Designing a minibinder against a Polyangiaceae Tsi6 domain-containing protein

A histidine sits in the middle of the binding site on this Tsi6 domain-containing protein from Polyangiaceae, among helices that expose leucines, tyrosines and several charged side chains. The binder is a 67-residue minibinder with two helices. Nothing here rests on a binding experiment: structures and outcomes are all computed.

The target sequence, which may be one domain of the protein: MARPLIASREEFFRMLAETSAELDDLVKREPTHPCWRGIQEQLRAMTFWSAQGDPTPEQQGRINIGLIVVRELEPAETPELADLNSRLHLLNYAWRYWPPGK

The starting binder: MVSKEELEELKKKMESTFERFKREFEEAIEEAKDDEEKREELKADKEDVLENMWNEWQKVLKRLEAQ

The two are predicted to dock like this:
Amino acid sequence: MARPLIASREEFFRMLAETSAELDDLVKREPTHPCWRGIQEQLRAMTFWSAQGDPTPEQQGRINIGLIVVRELEPAETPELADLNSRLHLLNYAWRYWPPGK
Amino acid sequence: MVSKEELEELKKKMESTFERFKREFEEAIEEAKDDEEKREELKADKEDVLENMWNEWQKVLKRLEAQ
């Protein structure tokens, strides 16, 4: 079943928290991976900024997780990575074209 | 600095990812075949998402080609 766009701010915050926790774990398990720490930092920035209100255009522009994923993590070699990549793309899009849903 | 080979690889990955998102939308639209309002919403989302992704990626490619 295809994953649609993030449909609400509530869905965005839930997915962001879950994905950020996953990235924290990946950084611990693979601390030398070329892109986990960079993605972790951007997820943490989104968490911090979104707690303060809607993102500003500058904050939106500082997130390029989608490019990192395409450049470094695709094609996915496992279903688990494919699912992570999908969630990263969804979060990246929702942030850059805020708000999710409407 | 990005080599010509690296740029071509990135283009292929972008195209593959674009096609995957397109297929995911098409599958969601087919699954909603009994809900006309949801189908129209998904079609509009598909057009917006694919256009936005393509335009952003073209800008990235132009910047890298200019280096």

That histidine is target H89, and binder F21 rests against it. The binder's first helix also runs past target V70, R71 and E74, while its second meets target L5, L67, Y93, R96 and Y97. Below, target residues are labelled as such and all others belong to the binder. Each variant is built on and compared with the working design, meaning the best so far, and its substitutions are kept only if it ranks better.

1. K13M, F21R, E24R and E27R make predicted binding much weaker. The model cannot place this variant reliably. In the starting design, K13 hydrogen bonds to the backbone of target R71 and E74, which a methionine side chain cannot do, and F21 covers target H89. Three new arginines on the first helix, one replacing that ring, may be hard to accommodate, but no single substitution can be blamed.

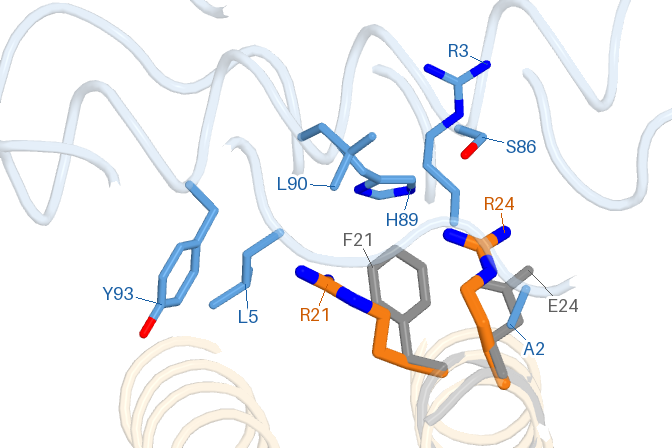
E24R and F21R laid onto the earlier pose near target R3, S86 and H89, with old side chains gray, new ones orange and target residues blue. The close-ups each come from a single predicted structure, whose polar contacts are dashed; only those that persist from model to model count as bonds in the text.

2. With V2I and E27M, the variant ranks better and becomes the working design. Position 2, in a loop, only grazes target R71 with either side chain, and position 27 on the first helix has no lasting partner before or after. T17 even loses some packing against target E74, so the contacts do not explain the gain.

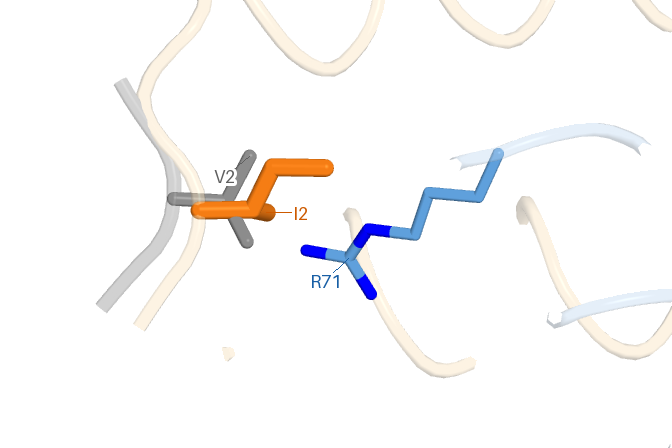
V2I beside target R71.

3. F21E, A28F and V49L leave the binder far less likely to bind, by the model. No dependable complex emerges. The replaced residues lie against target H89, P4 and Y93, respectively. A carboxylate is probably a poor substitute for the ring at 21, though the larger side chains at 28 and 49 could also crowd the interface.

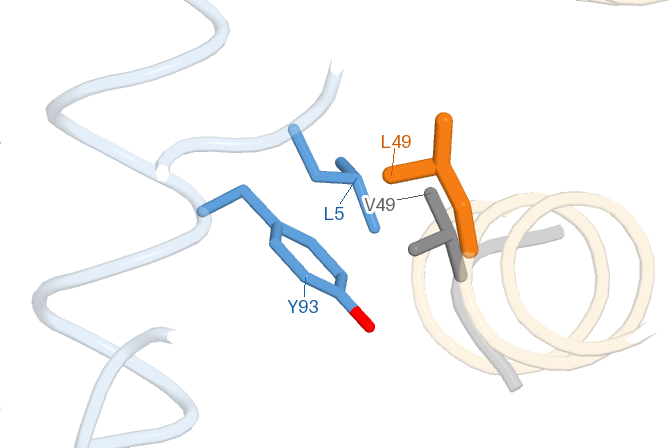
V49L near target L5 and Y93.

4. The combination of F21R, F25V and L42Y ranks far worse. Beforehand, F21 meets target H89, F25 meets target P4, and L42 on the second helix brushes target R3. Afterwards the binder's position is uncertain. Removing two phenylalanines a turn apart plausibly strips too much nonpolar surface from the first helix.

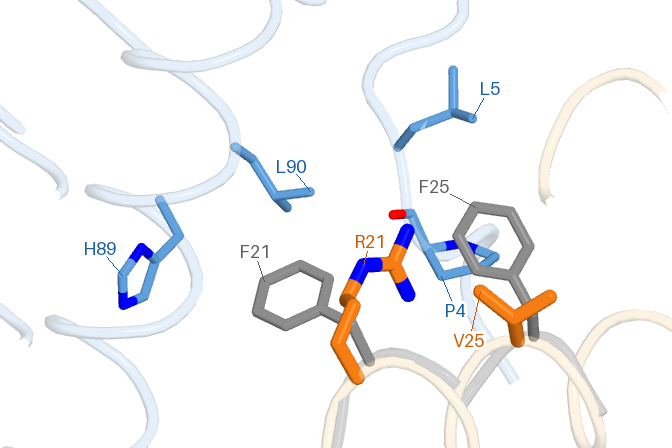
F21R and F25V superimposed on the earlier pose, with target P4, L5, H89 and L90.

5. F21I with D45A is predicted to destabilize the complex severely. The binder shifts, and I21 does not keep the contact with target H89. On the second helix, A45 gives up aspartate's salt bridge to target R3 and its contact with target L5, merely skimming target E74. Isoleucine is hydrophobic, so shape may matter at 21 too, although D45A could share the cost.

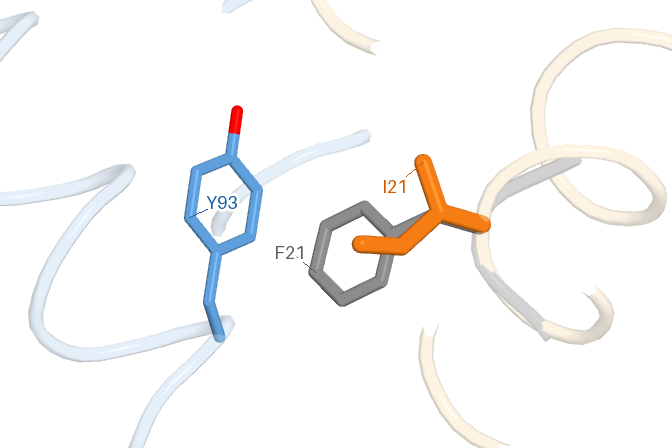
F21I near target Y93, with the old binder laid onto the new pose.

6. F21V, E24D, E31M and E41K give much weaker predicted binding. There is no trustworthy placement to inspect, but in the working design E41 forms a salt bridge with target R3, which lysine would be expected to repel. Valine may also be too short to reach target H89. The other substitutions alter a contact with target M1 (E31) and faint ones with target P4 and S86 (E24).

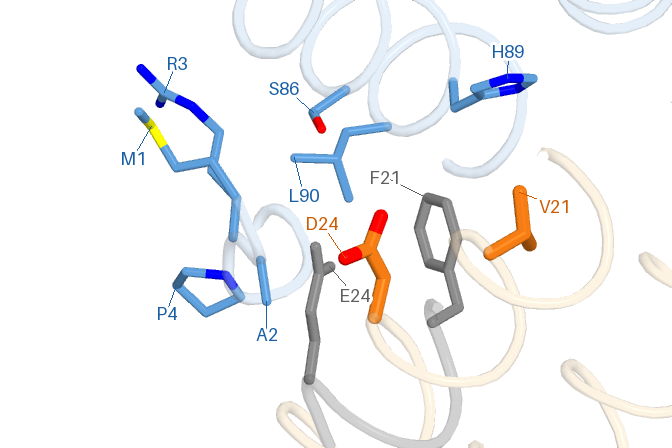
E24D and F21V with target P4, S86, H89 and L90.

7. F21L and D45E leave predicted binding about the same, so neither is kept. L21 holds on to target H89 and adds target S86. E45 stays against target L5 but loses the salt bridge to target R3. Leucine, which branches farther from the backbone than isoleucine or valine, seems a workable stand-in for the ring, and this salt bridge looks dispensable.

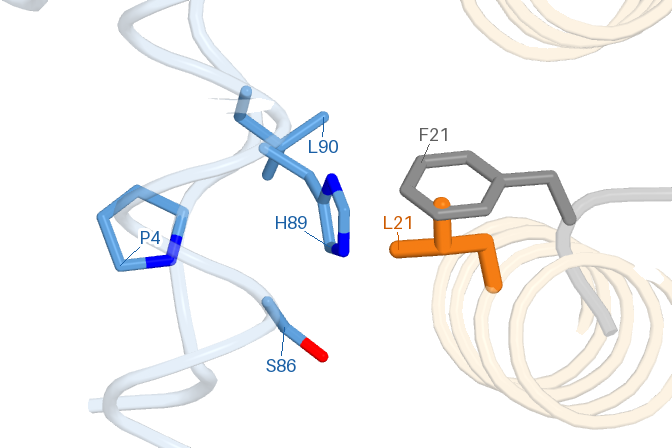
F21L among target P4, S86, H89 and L90.

8. A variant carrying T17S, M27W and E31Y is predicted to bind far worse. The model settles on no clear arrangement. T17 had hydrogen bonded to target E74 while touching target V70 and H89, and serine keeps the hydroxyl but lacks the methyl group that may support that fit. The new aromatics at 27, previously without a steady partner, and at 31, by target M1, could also be responsible.

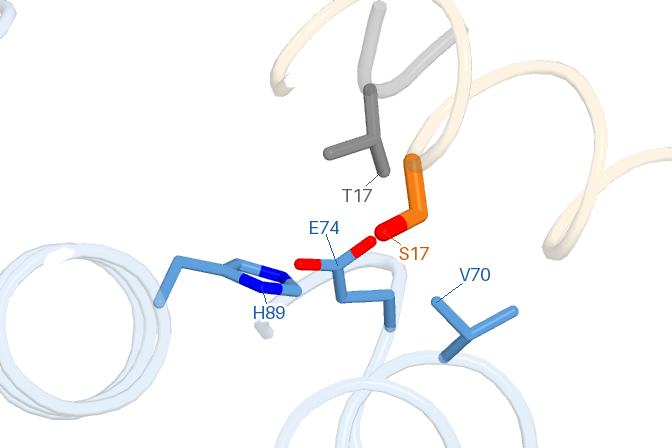
T17S with target V70, E74 and H89.

9. L10Y, M14Y, E31Q and D45N make the design much less likely to bind, by the model. Its docking is unresolved. L10 and M14 sit early in the first helix, the former against target R71 and the latter loosely by target L67 and V70, where two tyrosines may be too bulky. The amides also remove negative charges near target M1 and R3.

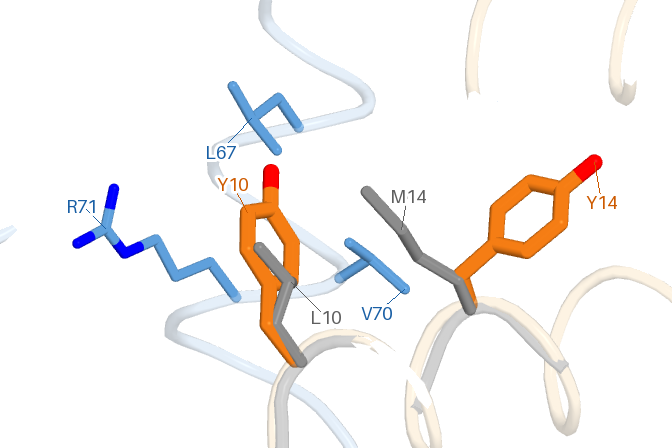
L10Y and M14Y overlaid on the earlier pose, beside target L67, V70 and R71.

10. Pairing F21L with N52A leaves the ranking essentially unchanged, and the working design stands. L21 again contacts target S86 and H89. On the second helix, A52 loses asparagine's hydrogen bond to target Y93 yet still nestles against target Y93 and Y97. This suggests that the hydrogen bond is not essential while the packing remains.

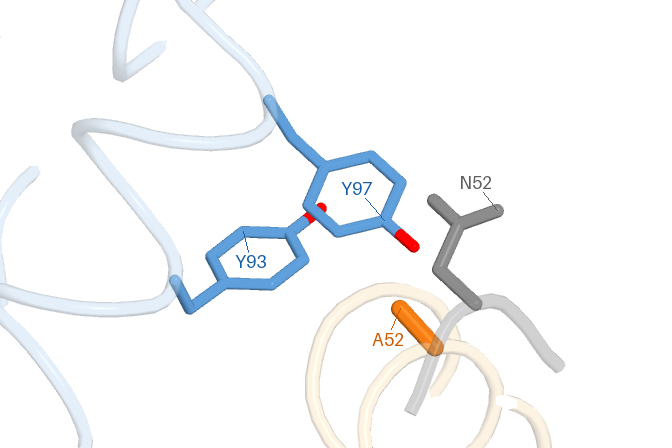
N52A beside target Y93 and Y97.

11. Predicted binding is far weaker with E24K, F25Y, D45S and D48G. The binder moves, with position 25 trading target P4 for target L5, and T17 losing its hydrogen bond to target E74. S45 keeps neither target R3 nor L5, K24 remains marginal, and G48 loses a faint contact with target Y93. Glycine may also loosen the second helix, but these effects cannot be separated.

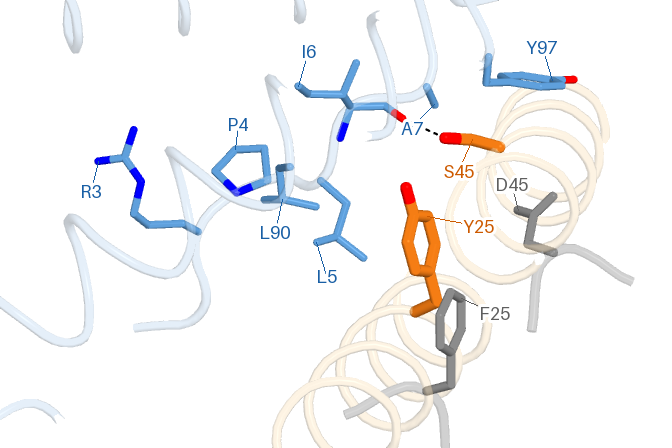
F25Y and D45S near target R3, P4, L5 and I6.

12. M27E plus N52G ranks far worse. G52 makes a backbone hydrogen bond to target Y97 but has no side chain to lay against target Y93 and Y97. Since alanine is tolerated in variant 10, the trouble may be lost packing or a more flexible helix. However, E27, which only brushes target M1, also undoes part of variant 2.

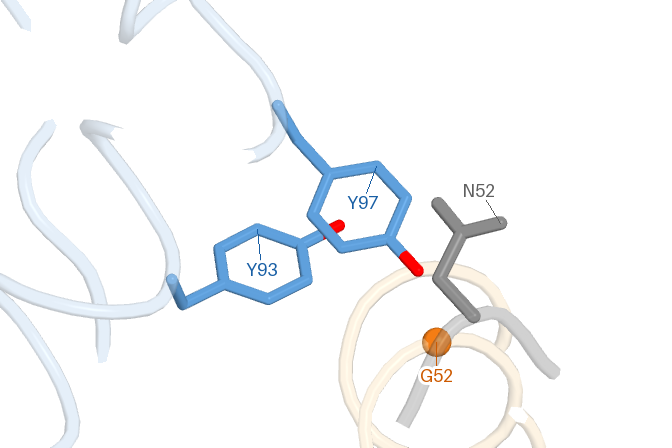
N52G with target Y93 and Y97.

13. E9K, K38E, V60E and L61I are predicted to stabilize the complex, and all four enter the working design. On the second helix, E38 forms a salt bridge with target R3 where lysine had no steady partner, and E60 preserves valine's contact with target L67. K9 and I61 stay out of the interface. Better charge matching is a reasonable explanation, although no substitution is tested alone and R20 also gains a hydrogen bond to target S86.

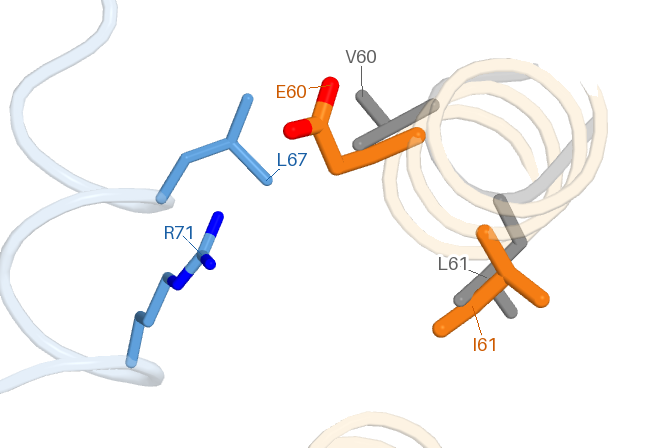
V60E and L61I near target L67 and R71.

14. With I2V, L10I, V49I and L64R, the binder is predicted to bind much worse. I10 keeps target R71 but loses target V70, and V2 drops its slight contact with target R71. I49 adds target L5 to its contact with target Y93. Near the end of the second helix, R64 brings a positive charge close to target R71, so repulsion and poorer packing at 10 are both plausible causes.

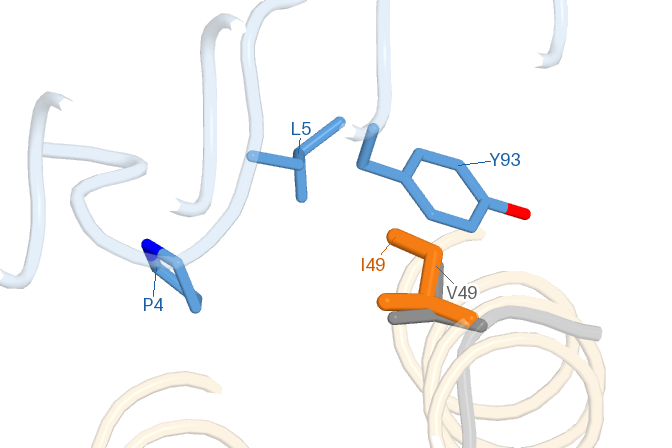
V49I with target P4, L5 and Y93.

15. R20N, F25L, D45L and D48I make predicted binding weaker. N20 loses both of arginine's links, a salt bridge to target E74 and a hydrogen bond to target S86. L25 retains target L5 but not P4. L45 extends from target L5 to target A7 and G101, while I48 hardly reaches target K102. Any benefit from the added nonpolar contact appears to be outweighed, perhaps by the losses at 20 and 25.

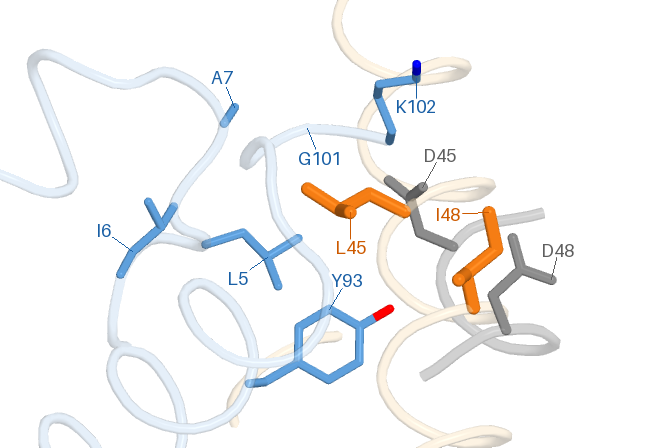
D45L and D48I near target L5, A7, Y93, G101 and K102.

16. K13M, T17N and R20Y together rank far worse. The model finds no convincing way to dock the variant. All three original residues lie along one face of the first helix: K13 hydrogen bonds to the backbone of target R71, T17 touches target H89, and R20 pairs with target E74. Removing both positive charges around that glutamate probably dismantles a useful polar patch.

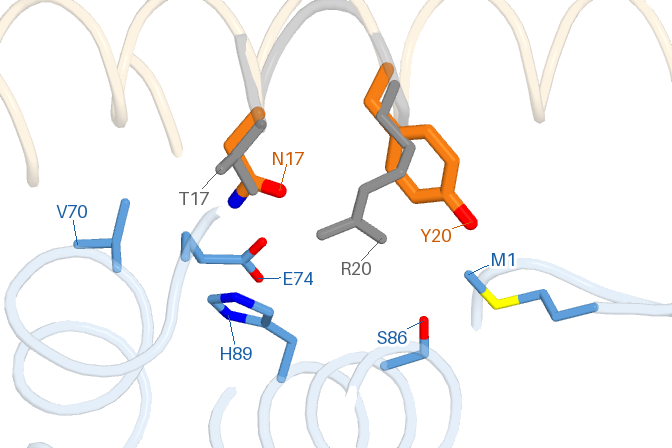
R20Y and T17N laid onto the earlier pose, with target V70, E74, S86 and H89.

17. A44K, D45F and W57F make predicted binding stronger, and the working design takes all three. Where D45 touched only target L5, F45 contacts target P4, L5, I6, L90 and Y93, bridging the target's N-terminal loop and a helix. F57 keeps tryptophan's contact with target V70, and position 44 still has no steady partner. Filling this hydrophobic patch with a ring is the likeliest source of the gain, though it is not isolated.

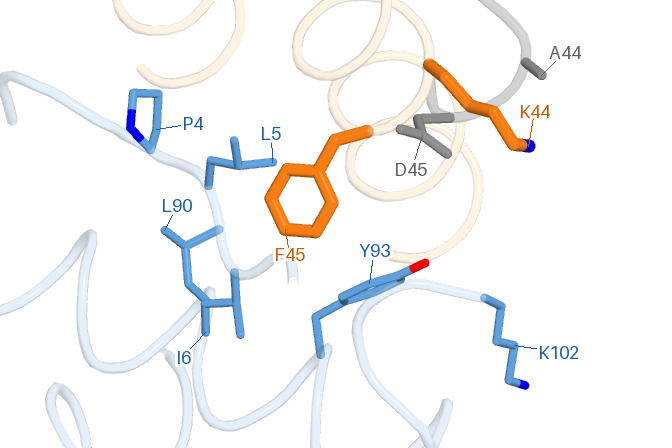
D45F and A44K with target P4, L5, I6, L90 and Y93.

18. D48A and L64F are predicted to destabilize the complex greatly. A48 exchanges a glancing contact with target Y93 for packing against target Y97, and F64, like leucine, only skirts target R71. Elsewhere, hydrogen bonds from E24 to target S86 and from E56 to target Y97 disappear as E56 turns to target L67 and N92. That rearrangement may matter, but the local contacts do not account for so large a drop.

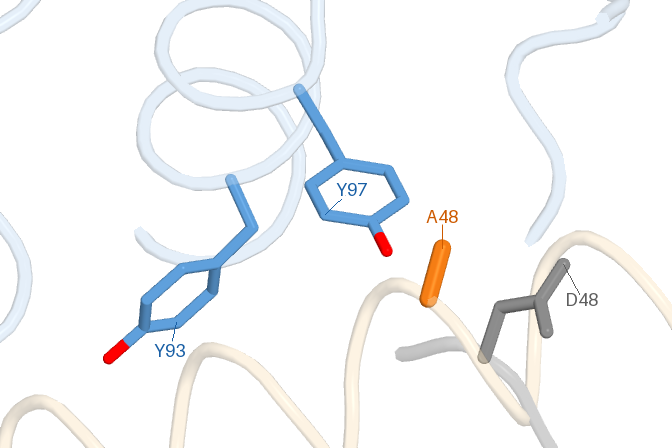
D48A beside target Y93 and Y97.

The best design overall is variant 17, which ranks far better than the start and has a confidently predicted interface. It carries V2I, E9K, E27M, K38E, A44K, D45F, W57F, V60E and L61I.

Its sequence: MISKEELEKLKKKMESTFERFKREFEMAIEEAKDDEEEREELKKFKEDVLENMWNEFQKEIKRLEAQ

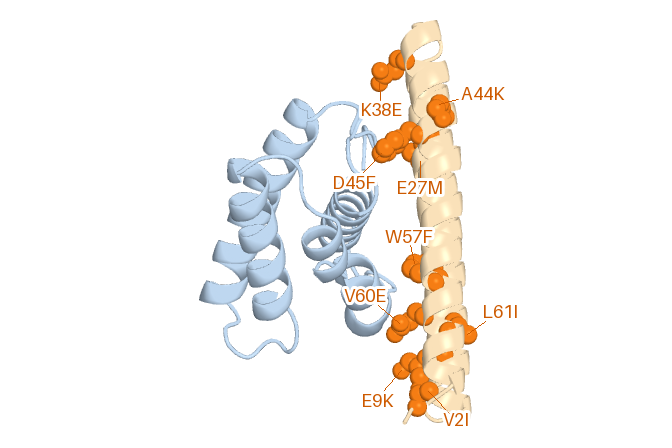
The final complex, with the target pale blue, the binder pale orange and side chains that differ from the start as orange spheres.

For this target, the predictions favor a hydrophobic center built on binder positions 21 and 45. Position 21 suits phenylalanine or leucine against target H89 and S86, whereas every variant with a charged or beta-branched residue there ranks far worse, always alongside other substitutions. Position 45 does best in the variant with phenylalanine, which spans target P4, L5, I6, L90 and Y93. Around this center, the best design keeps F25 against target P4, V49 against target L90 and Y93, and L10 and F57 against target V70. Asparagine or alanine serves at 52, next to target Y93 and Y97.

At the edges, the predictions favor matched polar groups: K13, T17 and R20 around target E74, and glutamates at 38, 56 and 60, which in the final complex pair with target R3, R96 and R71, respectively. With the caveat that the substitutions come in groups, they argue against glycine in the second helix, tyrosines at 10 and 14, arginine or phenylalanine at 64, and removing the positive charges beside target E74.